The target was a bacterial glycosyl hydrolase family 31 C-terminal domain-containing protein, possibly a single domain of it.

Target sequence: MICSLDFYFPGQGFESVNNQFMLGETILVAPVDKKESSRTVVLPKGKWLADDGKIYKGGKTYNMEVPLNRLPYFVLVK

Starting antibody Fv, numbered sequentially along each chain: VH: EVQLQQSGAELARPGASVKLSCKASGYTFTDYVMQWVKQRPGQGLEWIGAIIPENGNARYIQNFKGKATLTADKSSSTAYMQLSSLASEDSAVYYCARLSRLEDGGIELYWGQGTSVTVSS VL: DIVMTQSPASLSMAIGEKVTIRCITSTDIYRRLNWYQQKPGEPPKLLISEATILAPGVPSRFSSSGYGTDFVFTIENMLSEDVADYYCLQHLGMPLTFGGGTKLEIK

Structure prediction before any mutation:
Amino acid sequence: MICSLDFYFPGQGFESVNNQFMLGETILVAPVDKKESSRTVVLPKGKWLADDGKIYKGGKTYNMEVPLNRLPYFVLVK
Amino acid sequence: EVQLQQSGAELARPGASVKLSCKASGYTFTDYVMQWVKQRPGQGLEWIGAIIPENGNARYIQNFKGKATLTADKSSSTAYMQLSSLASEDSAVYYCARLSRLEDGGIELYWGQGTSVTVSS
Amino acid sequence: DIVMTQSPASLSMAIGEKVTIRCITSTDIYRRLNWYQQKPGEPPKLLISEATILAPGVPSRFSSSGYGTDFVFTIENMLSEDVADYYCLQHLGMPLTFGGGTKLEIK
Repeated sequence: MICSLDFYFPGQGFESVNNQFMLGETILVAPVDKKESSRTVVLPKGKWLADDGKIYKGGKTYNMEVPLNRLPYFVLVK
Repeated sequence: EVQLQQSGAELARPGASVKLSCKASGYTFTDYVMQWVKQRPGQGLEWIGAIIPENGNARYIQNFKGKATLTADKSSSTAYMQLSSLASEDSAVYYCARLSRLEDGGIELYWGQGTSVTVSS
Repeated sequence: DIVMTQSPASLSMAIGEKVTIRCITSTDIYRRLNWYQQKPGEPPKLLISEATILAPGVPSRFSSSGYGTDFVFTIENMLSEDVADYYCLQHLGMPLTFGGGTKLEIK
């Protein structure tokens, strides 16, 4: 089930985030819809394991390198 | 440059324990999950588990619960795997590995050189 | 756990022949599949990432195709240096899982 960030993380200022989505409660997907090699990614509070094995602290916005061959996703972990 | 340097070969008797190390360099050790993989002689690759070095949280495939214990030392950027109650089926090469991004955007599993463990009676 | 079914388990080929190895997954893994070559005493070496992308320095006689659950790896014009074990790996999620491997030999 694909939902907005605000659906799973209400009241945290995500109401206008429209380029990132949740697959269920634990998977955040940040697809590239432009030809740019980087994008910003908003991670809600928590700890997130990325598709490339990197662990991110949530509650932050990151500028990430997203080459054409990468589909960024993040799994909420403890 | 990412490097995963594993400890040297181990020869052990049945029932003993060994502790294998994997020293990481060329990246921020606490930013990446460390994976461990087993390969018996002439056989395929088997995932053992993974550890989050920042907090020490580890996961294991069922077959290795109670057999393998994963730890990490942040100050030395070193991951460890202890194998307990060694038996002949534990004779294998053990790899540490990390997911990594290639220049073209692809994702690979970057491997250490492996540590051979031989259990002999 | 995502089950990886790799076939054949072994294969004997003459120099110059086409090698075909398949990897079938128990669930949709999109393009999150890599192919590795392993020679004795060495860790696995990446040949192909993301189902189709040739790793740097890998000869163009290696290729792969597939998406979802069915993946095919090909060596055009086998050479003696291609004698090795070959594995598919899914990296969609943990546990990371591997195909059972294919031992490639010269006939």

All structures and binding outcomes described here were computed, and none was measured.

## Variant 1

The swaps were VH D104→G in CDR-H3, VL R32→S in CDR-L1 and VL L92→Q in CDR-L3. The starting design had no reliable pose, so their original contacts were unknown. The modelled interface deteriorated. The variant was equally hard to place, leaving no structural explanation, and the starting design remained the parent.

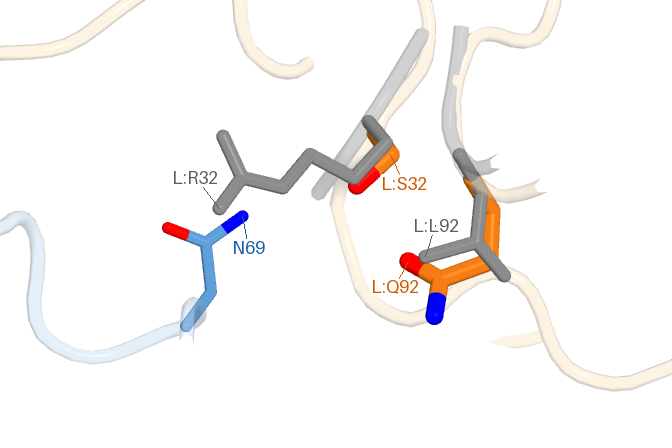
VL R32→S and L92→Q near target N69, with the old binder overlaid on the new pose (old side chains gray, new ones orange, target residues blue). Each close-up shows one of several predicted models, with close polar atoms joined by dashes; some don't hold up in repeat predictions, and the text doesn't count them.

## Variant 2

VH R101→M and G105→W, both in CDR-H3, joined VL L92→Q, again with no known contacts to lose. The modelled interface deteriorated, and the parent stayed. The more hydrophobic loop yielded no dependable pose from which to infer a cause.

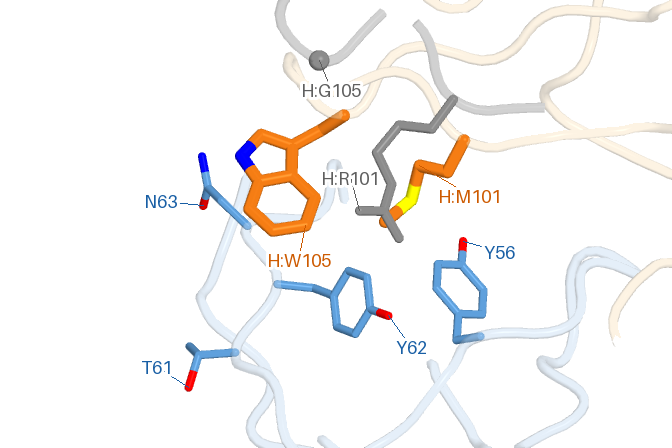
VH G105→W and R101→M with target Y56, T61, Y62 and N63, the old binder overlaid on the new pose.

## Variant 3

VH R59→W in CDR-H2 accompanied VH S100→M and I107→T in CDR-H3, all in the still unplaced parent. The modelled interface improved, and all three were carried forward.

A pose emerged in which VH W59 rested on target V77, VH M100 grazed target D52, and VH T107 brushed target D51 and D52. An aromatic ring plausibly suited the exposed valine, and a small polar residue the acidic loop, though no swap was tested alone.

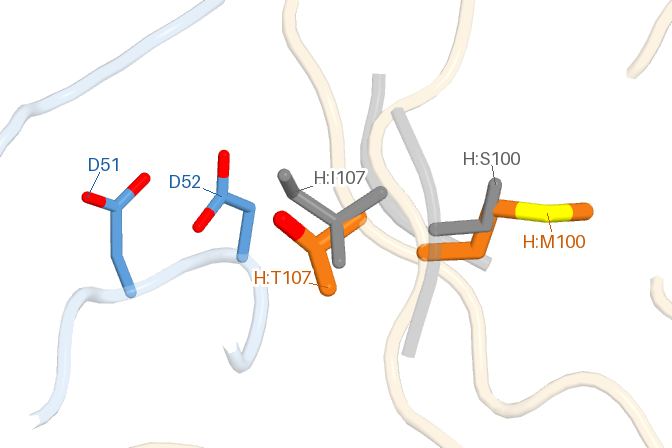
VH I107→T and S100→M beside target D51 and D52.

## Variant 4

This variant combined VH Y32→L in CDR-H1, VH R101→K and VL L92→E. VH Y32 had lain against target G53 and K54. VH R101 had hydrogen-bonded to the target E65 backbone and leaned on target R70 despite their like charges. VL L92 had packed against target Y73 and bonded to it through its backbone.

The modelled interface deteriorated sharply, and the swaps were dropped. No reliable pose survived, perhaps because flat aromatic and guanidinium groups were lost while a hydrophobic contact became charged.

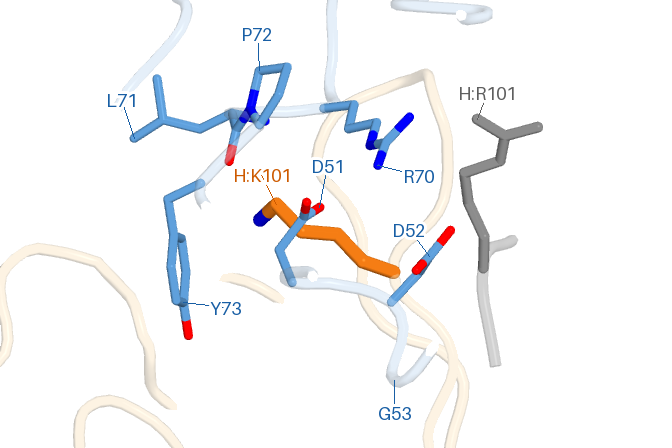
VH R101→K with target D51, D52, R70 and Y73, the variant overlaid on the parent's pose.

## Variant 5

VH D31→I and V33→A in CDR-H1 came with VH T107→D. VH D31 had touched target K54, and VH V33 target L49 and I55, while their backbones bonded to those of target I55 and G53, respectively. VH T107 had skimmed target D51 and D52.

A large deterioration of the modelled interface left the parent in place. The pose became uncertain. Removing an acid beside lysine, shrinking a hydrophobic contact and adding an acid beside aspartates could each have contributed.

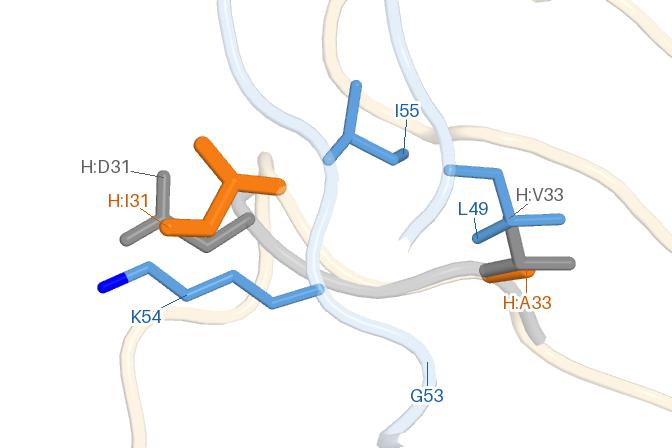
VH D31→I and V33→A with target L49, G53, K54 and I55, the variant overlaid on the parent's pose.

## Variant 6

The only swap was VL R32→K. The arginine had hydrogen-bonded to the target D51 backbone and packed against target Y73. The modelled interface improved, so lysine entered the parent.

It kept the positive charge but lost the bond and only grazed target Y73. The gain belonged to this swap, yet the contacts did not explain it.

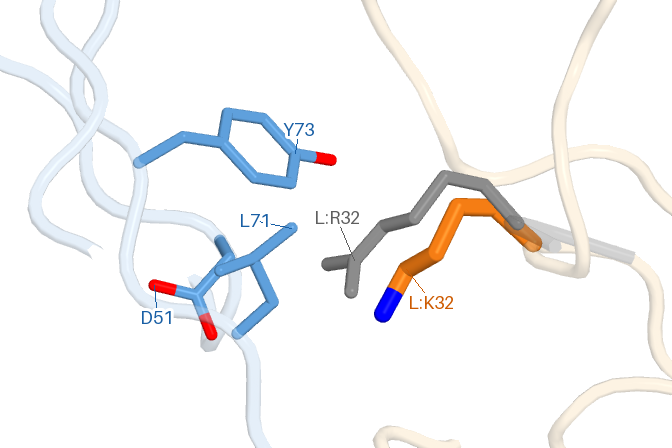
VL R32→K beside target D51, L71 and Y73.

## Variant 7

VH V33→L and W59→R were combined with VL R31→Q in CDR-L1. VH V33 had covered target L49 and I55, VH W59 had rested on target V77, and VL R31 had bonded to the target N69 backbone. The modelled interface deteriorated, and nothing was kept.

VH L33 touched target L49 and made a backbone bond with G53. VH R59 found no stable partner, and VL Q31 merely brushed target N69 and L71. The lost ring contact and hydrogen bond were the likelier costs.

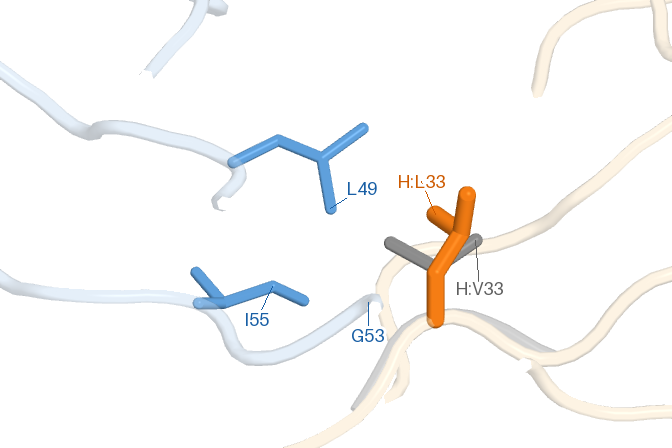
VH V33→L with target L49, G53 and I55.

## Variant 8

Here the swaps were VH D31→Y, VH L99→V in CDR-H3 and VL L92→I. The old residues had contacted target K54 and I55, target G53, and target Y73, respectively. The modelled interface deteriorated greatly, and the parent was retained.

The variant could not be placed reliably. Losing the acid near target K54 may have mattered, as may replacing two leucines with side chains that branch closer to the backbone.

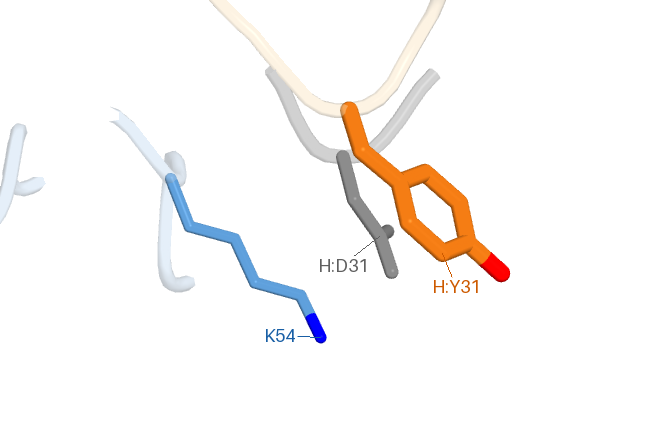
VH D31→Y beside target K54.

## Variant 9

VH V33→L returned, with VH A58→T in CDR-H2 and VH G106→A in CDR-H3. VH V33 had packed against target L49 and I55, VH A58 had no lasting contact, and VH G106 had grazed target N69. The modelled interface improved, making this the parent.

VH L33 met target L49 and G53 as in variant 7, while VH T58 and A106 added no direct contacts. Elsewhere, VH D104 gained a hydrogen bond to target N69 and VL R31 settled against target L71, although VH R101 lost its bond to target E65. Alanine may have steadied CDR-H3, but the credit could not be divided.

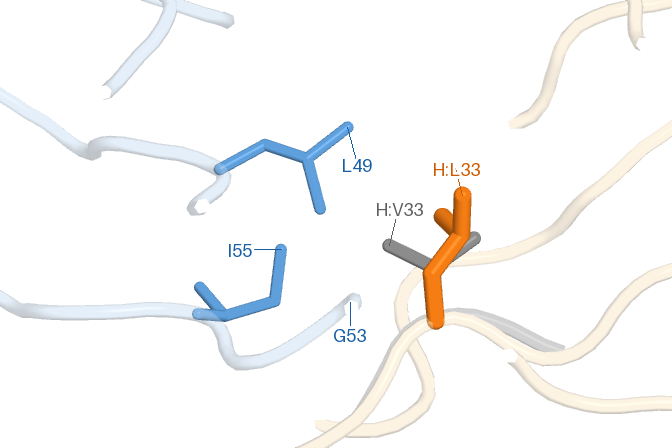
VH V33→L against target L49, G53 and I55.

## Variant 10

VH N57→L in CDR-H2 accompanied VH D104→Q and G105→Y. VH N57 had bonded to the target K78 backbone, VH D104 had hydrogen-bonded to target N69 through backbone and side chain, and VH G105 had skimmed target P67, N69 and R70.

The modelled interface deteriorated steeply, so the parent stood. No dependable pose remained. Leucine's side chain cannot hydrogen-bond, and the larger CDR-H3 residues may have crowded the target's N69 loop.

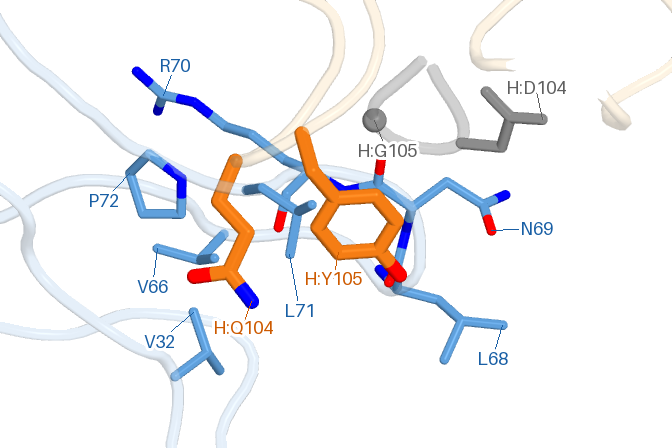
VH D104→Q and G105→Y near target L68, N69, R70 and L71, the variant overlaid on the parent's pose.

## Variant 11

The swaps were VH D31→S, Y32→I and G105→N. The first two positions had lain along target G53, K54 and I55, and the glycine had lightly touched the target's N69 loop. Deterioration of the modelled interface was severe, and all three were discarded.

The pose was again uncertain. Isoleucine, tyrosine and serine at VH 31 had now all accompanied large losses, suggesting that the charge mattered, though it was never changed alone.

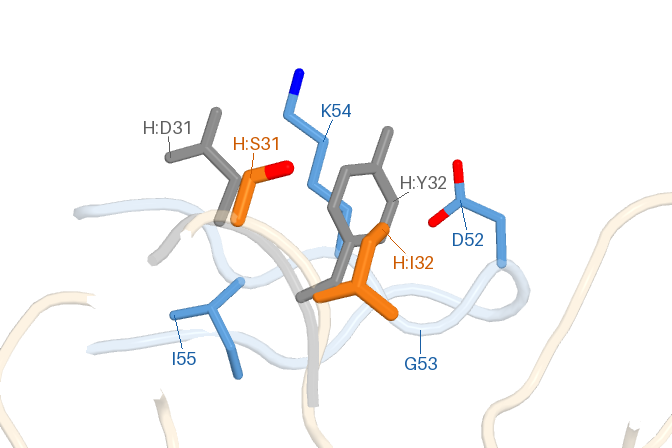
VH Y32→I and D31→S with target D52, G53, K54 and I55.

## Variant 12

VH W59→R and VL R31→Q reappeared with VH T107→I. VH W59 had covered target V77, VL R31 had engaged target N69 and L71, and VH T107 had brushed target D51 and D52. The modelled interface deteriorated markedly, leaving the parent unchanged.

Neither VH R59 nor VL Q31 held a contact, and VH I107 pressed a hydrophobic group against acidic target D52. VH L33 reached target I55, but CDR-H3 lost packing on target R70 and bonds to N69. The pair shared with variant 7 was the likeliest liability.

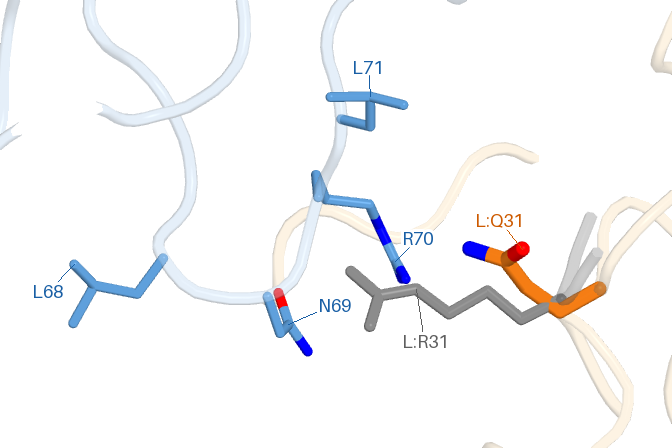
VL R31→Q near target L68, N69, R70 and L71.

## Variant 13

The reversions VH L33→V and T58→A came with VH E54→I in CDR-H2. VH L33 had contacted target L49 and G53, VH T58 had no steady partner, and VH E54 had formed a salt bridge with target K47. The modelled interface deteriorated, and the parent was kept.

VH V33 added packing on target I55, VH N55 bonded to the target K78 backbone, and VL M94 reached target L49. VH A58 stayed free, while VH I54 only grazed target K47. The lost salt bridge may have outweighed the gains, though the reversions could also have cost something.

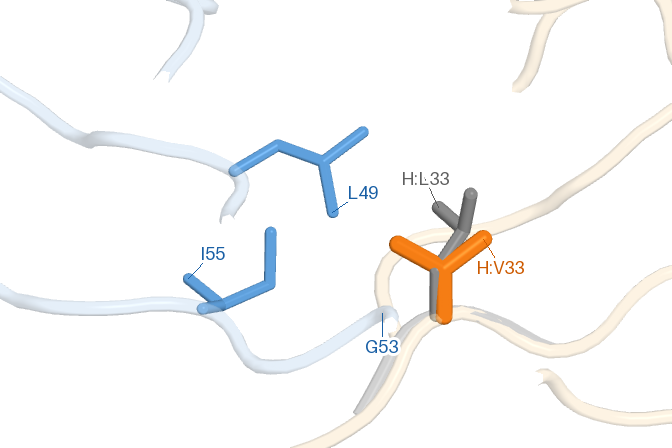
VH L33→V with target L49, G53 and I55.

## Variant 14

VH N55→D and N57→D in CDR-H2 joined VL L92→R. VH N55 had brushed target K47 and K78, VH N57 had bonded to the target K78 backbone, and VL L92 had packed against target Y73. The modelled interface improved, and this became the parent.

Both aspartates formed salt bridges with target K47, and VH D57 also paired with target K78. VL R92 kept the backbone bond to target Y73 and packed against I27. VH Y32, L33 and W59 gained contacts, while VH E54 lost its salt bridge and VH L99 and D104 gave up contacts. Matching acids to the target's lysines probably helped, although the arginine's share was unresolved.

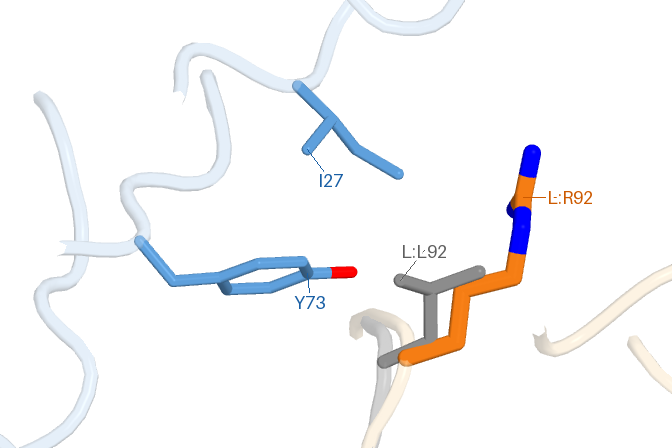
VL L92→R with target I27 and Y73, the old binder overlaid on the new pose.

## Variant 15

VH Y32→L and L33→I were combined with VH I52→L in CDR-H2. VH Y32 had spanned target D52, G53 and K54, VH L33 had contacted target L49, G53 and I55, and VH I52 had rested on target I55. The modelled interface deteriorated substantially, and the swaps were rejected.

VH I33 and L52 preserved their contacts, but VH L32 no longer reached target D52 and VH L99 left target L49. New bonds from VH T58 to target K78 and VH R101 to target D51 did not compensate. As in variants 4 and 11, losing tyrosine's broad ring was a plausible cause.

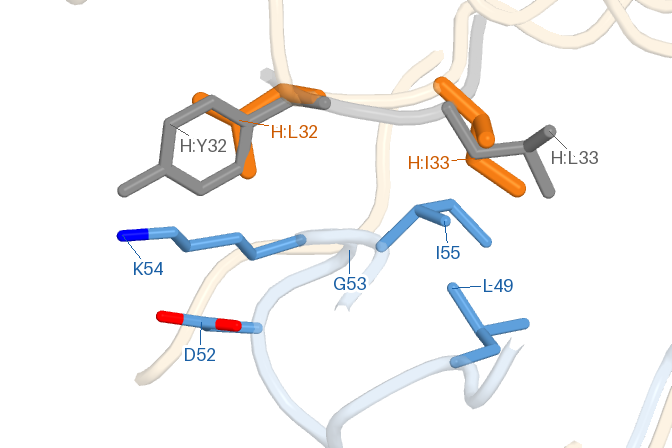
VH L33→I and Y32→L with target L49, D52, G53, K54 and I55.

## What the predictions favored

Variant 14 was the best design, with a confidently modelled interface greatly improved over the start.

Final sequence: VH: EVQLQQSGAELARPGASVKLSCKASGYTFTDYLMQWVKQRPGQGLEWIGAIIPEDGDTWYIQNFKGKATLTADKSSSTAYMQLSSLASEDSAVYYCARLMRLEDGATELYWGQGTSVTVSS VL: DIVMTQSPASLSMAIGEKVTIRCITSTDIYRKLNWYQQKPGEPPKLLISEATILAPGVPSRFSSSGYGTDFVFTIENMLSEDVADYYCLQHRGMPLTFGGGTKLEIK

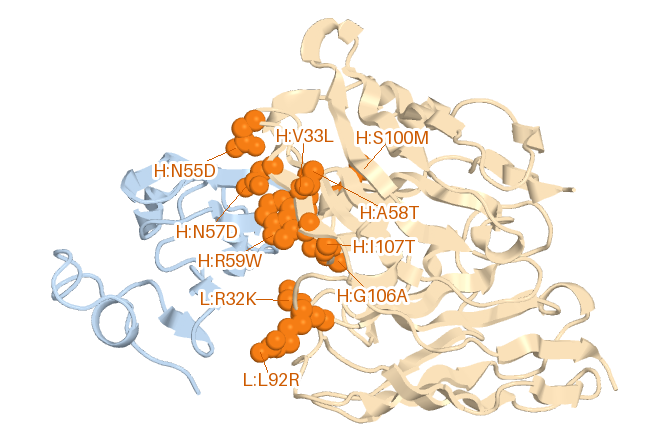
The final complex, with the target pale blue, the binder pale orange and side chains that differ from the start as orange spheres.

The predictions favored acids facing the target's lysines: VH D31 at K54, and VH D55 and D57 at K47 and K78. They favored hydrophobic VH L33, I52 and L99 over target L49 and I55, with CDR-H1 backbone bonds to target G53 and I55. Aromatic rings suited VH 32, along target D52 to K54, and VH 59, over target V77. Small, polar VH T107 bonded to the target D51 backbone, while VL K32 and R92 lay against target Y73 and I27, respectively.

The swaps to avoid were those that removed these acids or rings, enlarged VH G105, or put an acid or a bulky hydrophobe at VH 107. Most were tested only in combination, so the clearest single preference was lysine over arginine at VL 32.